# Fitting a helical minibinder to a bacterial UspA domain

The site on this UspA domain-containing protein from Deinococcus posed a problem of mixed chemistry. Leucines, valines and prolines from helices, strands and loops lay among polar side chains and strand backbone. A binder had to cover the nonpolar surface without leaving the polar groups short of partners.

Target sequence: MMTHILVATDFNLCSLLAVQHTFNLTRALGGHVTLLHVRETENDDGEPAAVLLQKLGRQARRTPECVVRPCGADVAAVILQVANDLEAELIVMGAHGRQEAPHPVLGRTVQQVMRAAVVPVQVVPGTLKLPHPGGRWQVLVGS

Starting binder, 72 residues: QEAFLLLFIFYFRNHFRPGESLKEARRQFKKARKANKKAVDNGGSEEEIFRANAKFIAAWIVFRERRRRERQ

Backbone model:
């Protein structure tokens, strides 16, 4: 049984945590991961996105497929199209993109993907303010 | 930093009963999917949205596990 998971990253904190979460999920469930970066029109003065995705992919036990796509007009549309083309069963995203103000709980792209996706979308927060009694891990771990 | 959604998924897995049928797991998944959509659409609080989303993904995992067992 193979689950195909698509995780989108713009290399910010939330999306990097989403990538790590996805690798942990596939250790538990099995499956294949595609790392997707949708390239916006920002100027790159560093490493190409494909190289950065390959570096992230080295953390996985199974080598993920690394995909870079041009943004066009709409990042969410590209994510949804890639998920459909790959027949992904799950989309994983960080809660915020790097262009979002800190006002909304979820970034605009995430909301658009969640609204239109026909497969489950998991949203990974960058920092989560959980009510917990002084950092007691036993309450959160459960098992 | 280890209090991310993976812990919520493991927490919800441990609360799903082993004897749950595929039919019941599918029902719980659909219920959780609707609740997640409602929380996002209504602009719920951070905790409300992330909890509903974590429960939804946990229910999806259980449904997939039961479906896999039924096919074997």
């Amino acid at each position: 049984m193979m689950t195909h998971i698509l995780v989108a990253t713009d290399f910010n904190l939330c999306s990097l945590l989403a990538v790590q979460h996805t690798f942990n999920l596939t250790r538990a469930l099995g499956g294949h991961v595609t790392l997707l970066h949708v390239r916006e029109t920002e100027n790159d003065d560093g490493e190409p996105a494909a190289v950065l995705l390959q570096k992230l992919g080295r953390q996985a036990r199974r080598t993920p497929e690394c995909v870079v796509r041009p943004c066009g007009a709409d990042v969410a549309a590209v994510i949804l199209q890639v998920a459909n083309d790959l027949e992904a069963e799950l989309i994983v995203m960080g809660a915020h993109g790097r262009q979002e103000a800190p006002h909304p709980v979820l970034g605009r792209t995430v909301q658009q993907v969640m609204r239109a996706a026909v497969v489950p979308v998991q949203v990974v927060p960058g920092t989560l303010k959980l009510p917990h009694p002084g950092g007691r891990w036993q309450v959160l771990v459960g098992s | 930093q280890e209090a991310f959604l993976l812990l919520f998924i493991f927490y919800f897995r441990n609360h799903f009963r082993p004897g749950e049928s595929l039919k019941e797991a599918r029902r719980q998944f659909k219920k959780a999917r609707k609740a997640n959509k409602k929380a996002v659409d209504n602009g719920g609080s951070e905790e409300e949205i992330f909890r509903a989303n974590a429960k939804f993904i946990a229910a999806w995992i259980v449904f997939r596990e039961r479906r896999r067992r039924e096919r074997q």

All structures and outcomes here were computed, and none has been tested experimentally.

The starting binder laid its third helix across the site, with some contacts from the other two. Each round made substitutions in the reference, meaning the best design up to that point.

## Round 1

L6F, L7A and N53R, compared with the reference, were predicted to reduce affinity sharply. The variant had no reliable pose. Binder Leu6 and Leu7 had contributed little contact, but Asn53 had hydrogen-bonded to the backbone of target Val121 and Val123. A compact amide suits a strand edge, and arginine may have been too long to replace it, though this was not tested alone.

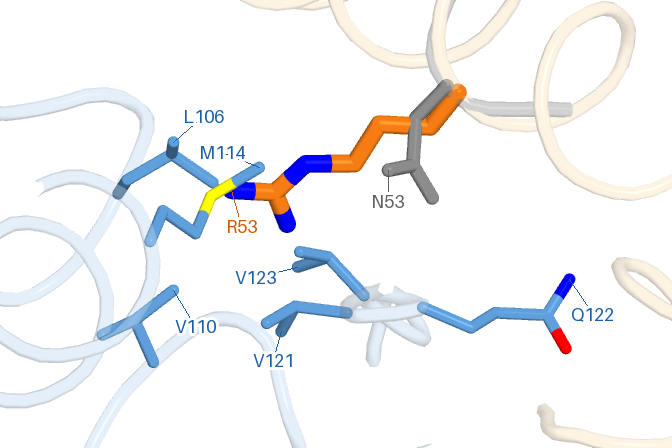
N53R overlaid on the earlier pose near target Val121, Gln122 and Val123, with the old side chain gray, the new one orange and target residues blue. Only one of the repeated predictions is pictured each time, with dashes for its possible hydrogen bonds; only those that persist from model to model count as bonds in the text.

## Round 2

With Y11L, F50H and R64L in place, predicted binding was far worse, and the model could not place the binder confidently. Binder Phe50 had filled a nonpolar patch formed by target Ala95, Val105, Leu106, Val123, Pro125 and Leu128. Histidine's polar ring seems a poor match there, although Arg64's hydrogen bond to target Thr3 was removed too. Binder Tyr11 had made no consistent contact.

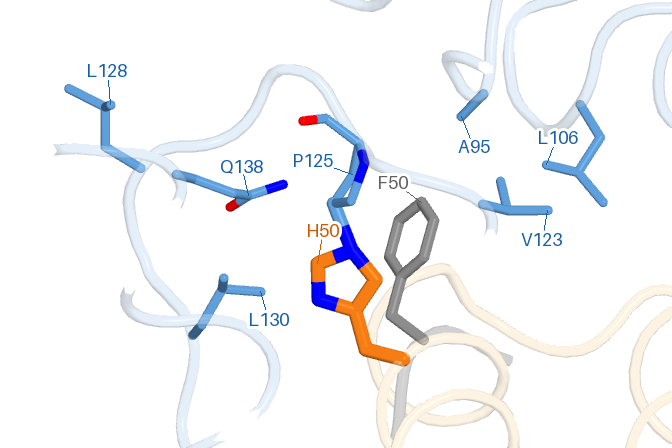
F50H with target Ala95, Leu106, Val123, Pro125 and Leu128.

## Round 3

The model indicated that F8I, F29N and N36A greatly weakened the interface, leaving no trustworthy pose. Binder Phe8 had rested on target Leu130, Asn36 had only grazed target Met114, and Phe29 had no lasting contact. Such sparse contacts hardly explain the loss; removing two aromatic rings may have disturbed the binder's own packing.

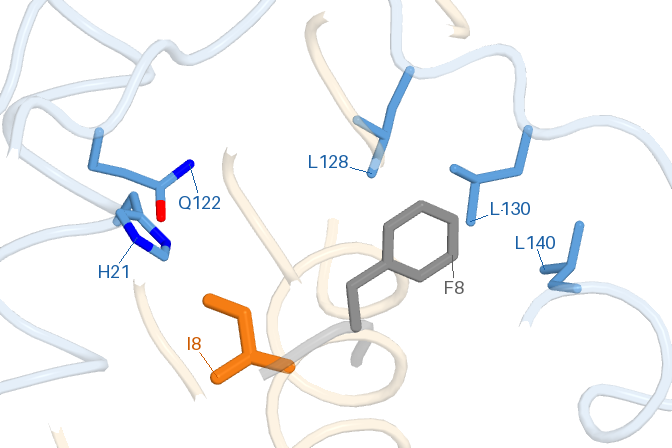
F8I with target His21, Leu128 and Leu130.

## Round 4

Engineered into the reference, N14K and R64L roughly preserved predicted binding and were not kept. Binder position 14 stayed off the interface. Leu64 gave up arginine's contacts with target Met1 and Thr3 and settled against Glu89. The pose shifted, bringing binder Phe12 onto target Leu29 but taking Trp60 off target Glu89 and Leu90. The Thr3 hydrogen bond thus looked dispensable, making R64L a less likely cause in round 2.

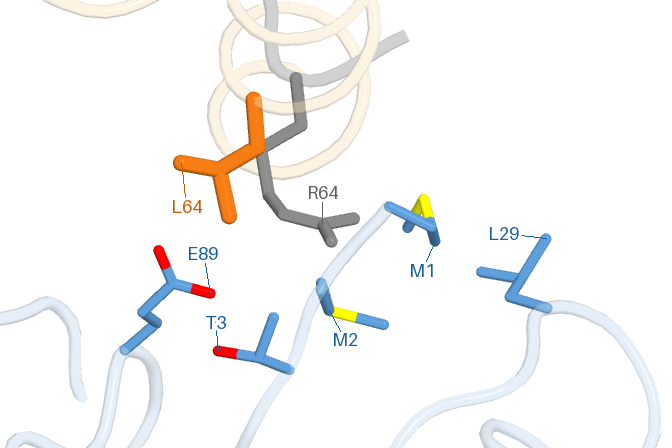
R64L with target Met1, Thr3 and Glu89.

## Round 5

L7F, I49V and I57L were predicted to reduce affinity severely, and no dependable pose emerged. Binder Ile49 had lain against target Val105 and Leu106, Ile57 against Gln122, and Leu7 only lightly against Leu140. Shortening one isoleucine and moving the branch of the other may have spoiled a close fit, but the new phenylalanine could equally have been responsible.

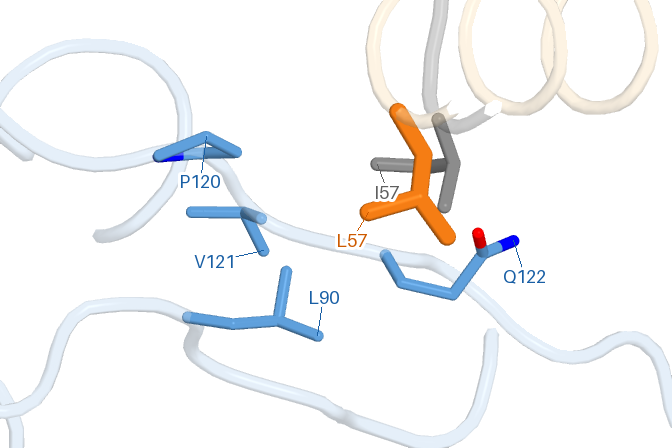
I57L with target Leu90, Pro120, Val121 and Gln122.

## Round 6

With E47D and R67M, the binder was expected to bind about as well as before, so the reference stood. The shorter Asp47 lost glutamate's faint contact with target Pro131, and binder position 67 engaged the target with neither side chain. In this pose both positions appeared peripheral.

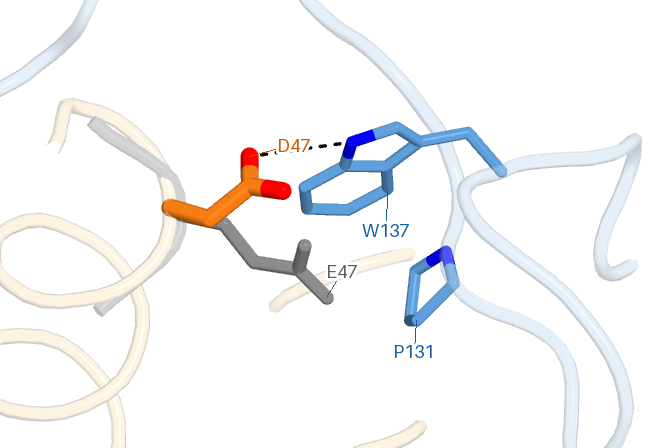
E47D with target Pro131 and Trp137.

## Round 7

In the model, V40Y, G44F and R68F left interface strength essentially intact, and none was adopted. Binder Tyr40 kept valine's contacts with target Leu106 and Met114 and reached Gln111, hydrogen-bonding to its backbone. Phe68 leaned on target Met1, while Phe44 found no stable partner. Extra aromatic bulk at the margins brought contacts without a net gain.

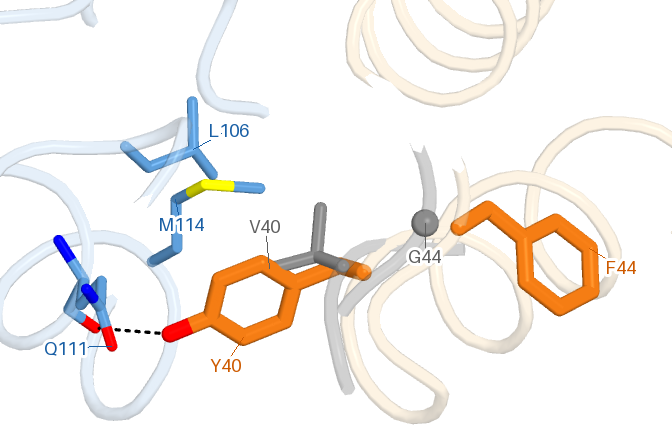
V40Y and G44F with target Leu106, Gln111 and Met114.

## Round 8

Introducing E2I, N36Y and I57L loosened predicted binding greatly. Each new side chain nevertheless gained contacts: Ile2 with target Leu17 and His21, Tyr36 with Met114 and the Val121 backbone, and Leu57 with Leu90. But the binder moved, and its Phe50 and Asn53 lost their packing on target Val105 and Val123, respectively. The gains may have come at the expense of the central fit. I57L had now appeared in two large losses, though never alone.

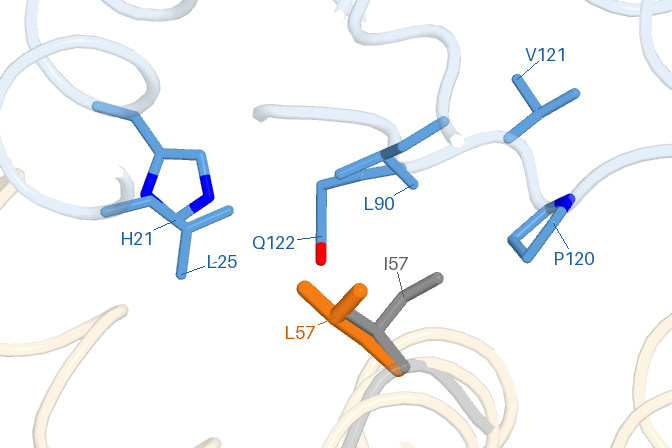
I57L with target Leu90, Gln122 and neighboring residues.

## Round 9

F4M and F50I, relative to the reference, were predicted to preserve affinity and were not retained. In a shifted pose, Ile50 kept only target Val123 and Pro125 from phenylalanine's broad patch. Met4, however, reached target His21, Gln122, Val124 and Leu128, where Phe4 had merely brushed His21, and binder Glu46 hydrogen-bonded to target His96. A smaller hydrophobe at 50 was therefore tolerable, perhaps because these gains compensated.

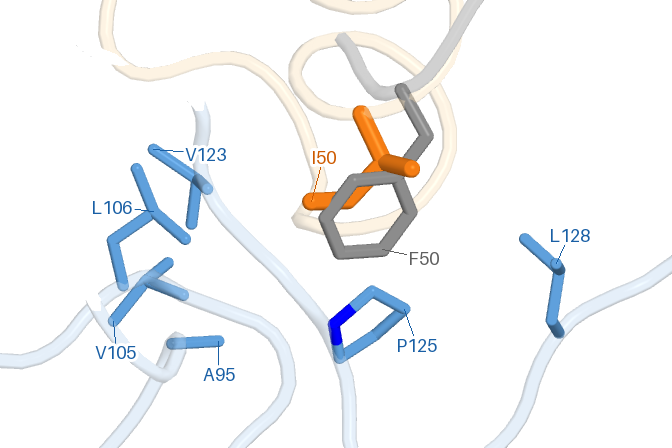
F50I with target Val105, Leu106, Val123 and Pro125.

## Round 10

Carrying L5Y, R13I and E46Q, the binder scored about the same for predicted binding, and the reference was unchanged. Tyr5 covered target His21, Leu128 and Leu130, where leucine had scarcely reached His21. Against that, the pose moved, Gln46 nearly left target Val105, and binder Phe50 lost target Leu128. Position 13 stayed clear of the interface. The gains and losses plausibly cancelled.

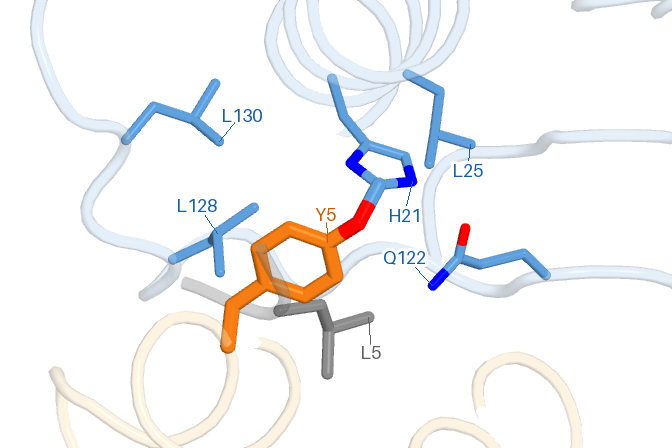
L5Y with target His21, Leu128 and Leu130, the old binder overlaid on the new pose.

## Round 11

The model suggested that F50D, F56E and E65R weakened the interface drastically, with no credible pose. Binder Phe50 had occupied the nonpolar patch and Phe56 had covered target Pro120, whereas Glu65 had only skimmed target Leu29. Burying carboxylates against hydrocarbon costs them their water without supplying partners, which probably explains much of the loss.

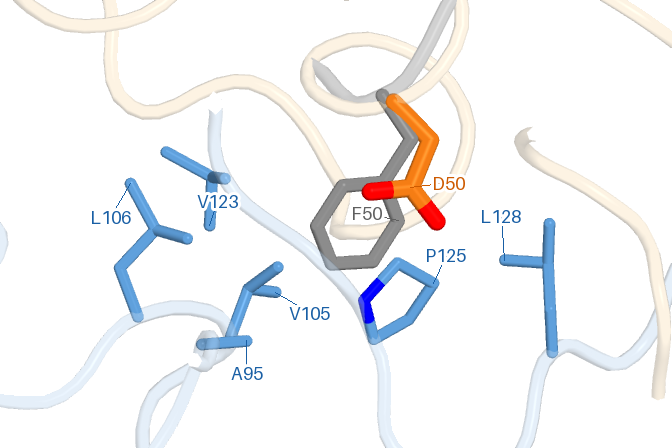
F50D overlaid on the earlier pose among target Ala95, Val105, Leu106, Val123, Pro125 and Leu128.

## Round 12

Built into the reference, L5F, F10R and E47D tightened predicted binding, and all three were carried forward. The pose shifted, with Phe5 lying on target Asn24 and Leu25 and Asp47 packing against and hydrogen-bonding to target Trp137. Arg10, like the phenylalanine before it, made no regular contact. Binder Ala3 picked up target Leu128 as Phe50 released it. E47D had shown no benefit in round 6, so its new contact apparently depended on the new pose.

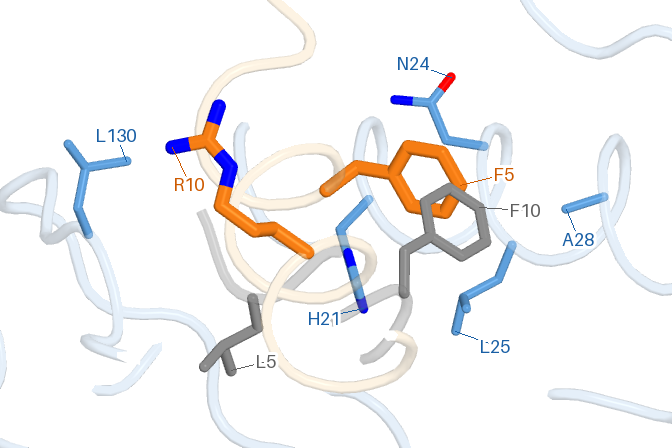
L5F and F10R with target His21, Asn24 and Leu25, the old binder overlaid on the new pose.

## Round 13

Q1Y and E2D, compared with the new reference, were predicted to leave affinity about level and were set aside. Tyr1 exchanged a backbone hydrogen bond to target Gln20 for packing on Asn24 and Arg27. Asp2 touched target Gln20 and hydrogen-bonded to Asn24, on which glutamate had only rested, while binder Ala3 lost target Leu128. The binder's tip seemed to trade one modest set of contacts for another.

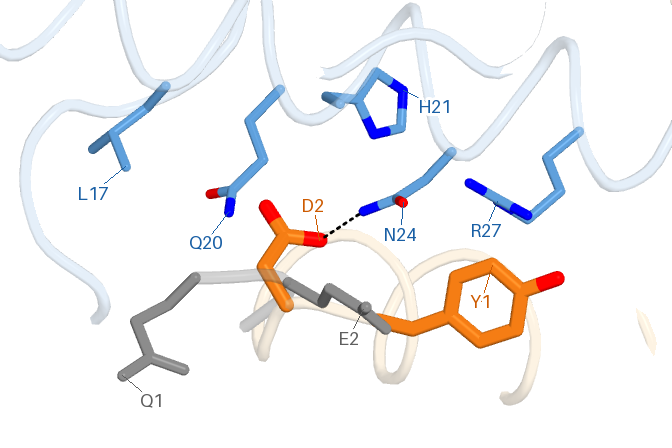
Q1Y and E2D with target Gln20, Asn24 and Arg27.

## Round 14

With A3V, D41Q and I61E in place, the binder was expected to bind worse. Val3 left target Leu128 and hardly reached Trp137. Gln41 lost aspartate's salt bridge to target Arg115, and Glu61 put a charge against target Leu29, where isoleucine had been. As the pose moved, the salt bridge from binder Arg64 to target Glu89 also broke. Any of these could have contributed.

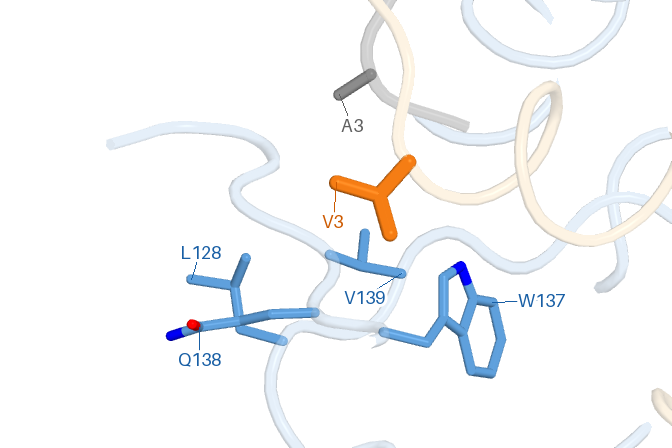
A3V with target Leu128, Trp137 and Val139.

## Round 15

According to the model, F5W, R51Q and I57Y weakened the interface markedly, and the pose became uncertain. Binder Phe5 had packed against target Asn24 and Leu25, Arg51 against Trp137, and Ile57 against Gln122. The larger rings at 5 and 57 may not have fitted, and glutamine offered less reach toward Trp137, but these effects could not be separated.

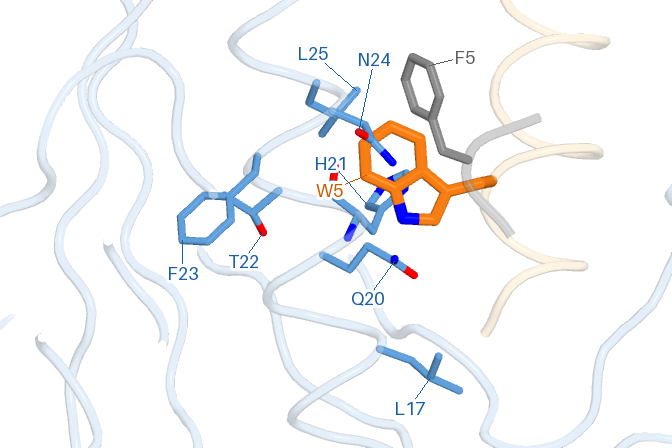
F5W overlaid on the earlier pose beside target His21, Asn24 and Leu25.

## Round 16

Added to the reference, F4Y, I9M and E46P tightened predicted binding and were all kept. Tyr4 retained phenylalanine's contacts with target His21, Val124 and Pro125, added Leu128 and Trp137, and hydrogen-bonded to Gln122. A ring with a polar tip suits such a mixed surface and may have been the main contributor. Met9 newly grazed target Leu25. Pro46 stayed on target Val105 but gave up glutamate's salt bridge to Lys129, and binder Ala3 lost target Leu128.

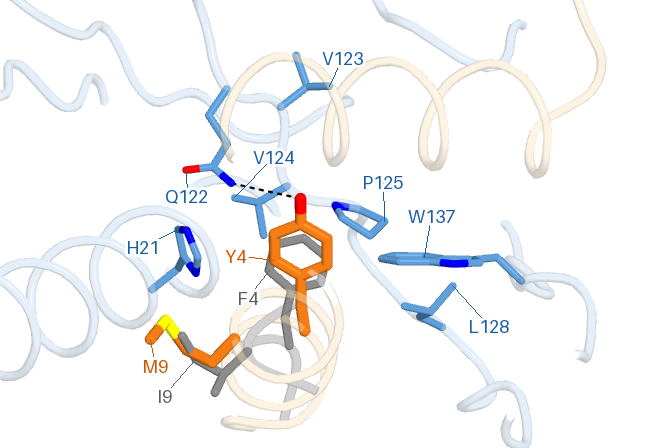
F4Y and I9M with target His21, Gln122, Val124, Pro125, Leu128 and Trp137.

## Round 17

W60Y and I61L were predicted to enhance affinity over the reference, and both were carried forward. Tyr60 kept tryptophan's packing on target Glu89 and Pro120 and added a hydrogen bond to the Glu89 backbone. It vacated target Leu90, which binder Ile57 took up. Leu61 packed on target Leu25, where isoleucine had met Leu29. Binder Arg64 gained packing on target Glu89, while Val40 lost target Met114. The slimmer ring may have let this end of the helix seat better.

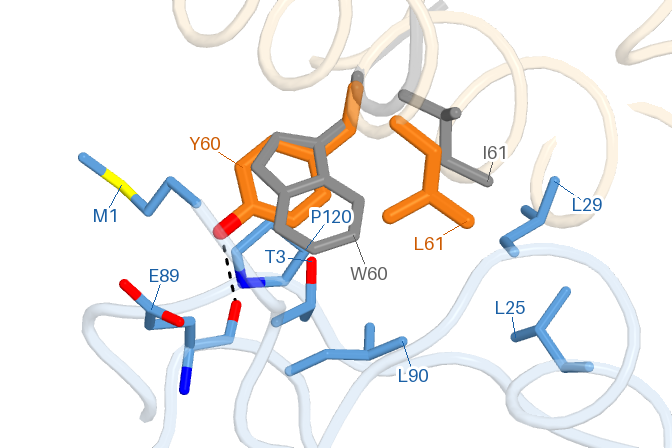
W60Y and I61L with target Leu25, Leu29, Glu89, Leu90 and Pro120.

## Round 18

With Y4Q and F50S, predicted binding was far worse. Gln4 held only target His21 and Val124 and lost the Gln122 hydrogen bond. Ser50 touched only target Pro125, leaving most of the nonpolar patch it inherited uncovered. The pose shifted, and binder Leu7 came off target Trp137. Replacing two broadly packed rings with polar side chains probably removed too much buried surface.

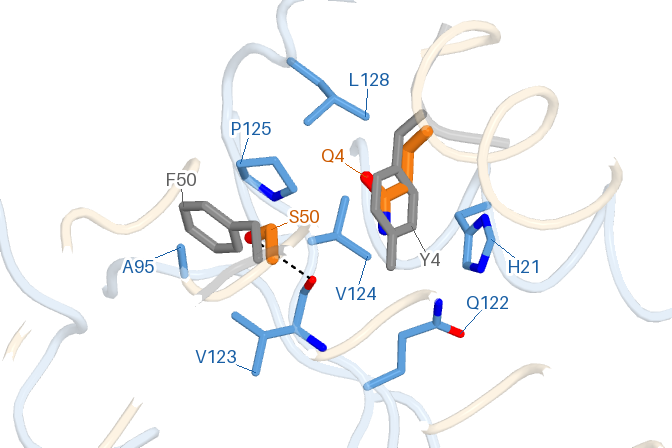
Y4Q and F50S with target His21, Gln122, Val123, Val124 and Pro125.

## What the predictions favor

The best design came from round 17 and carried F4Y, L5F, I9M, F10R, E46P, E47D, W60Y and I61L. Its interface was modelled confidently, and its predicted binding was far better than that of the starting binder.

Final binder: QEAYFLLFMRYFRNHFRPGESLKEARRQFKKARKANKKAVDNGGSPDEIFRANAKFIAAYLVFRERRRRERQ

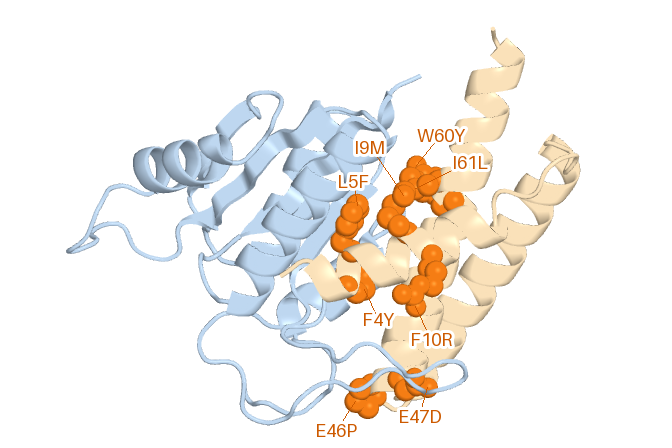
The final complex, with the target pale blue, the binder pale orange and side chains that differ from the start shown as orange spheres.

The predictions favored a nonpolar center on the third helix: binder Phe50, with Ile49, over the target patch around Val105, Leu106, Val123 and Pro125. Beside it, Asn53 bonded to the target's strand backbone, and Phe56 and Ile57 covered target Pro120 and Leu90.

Where nonpolar surface met a polar partner, they favored tyrosine: binder Tyr4 at target Gln122 and Tyr60 at the Glu89 backbone. Binder Phe5 and Leu61 supplied hydrophobic cover for target Leu25, and Asp47 a short polar side chain beside target Trp137. Because substitutions came in groups, individual credit remains an inference.

The predictions argued against polar or charged residues at binder position 50, where only isoleucine was a tolerated replacement, and against acids at 56 or 61. Every variant that altered Asn53 or Ile57 also fared much worse. Added contacts at the rim were best avoided when they disturbed the central packing without making up for it.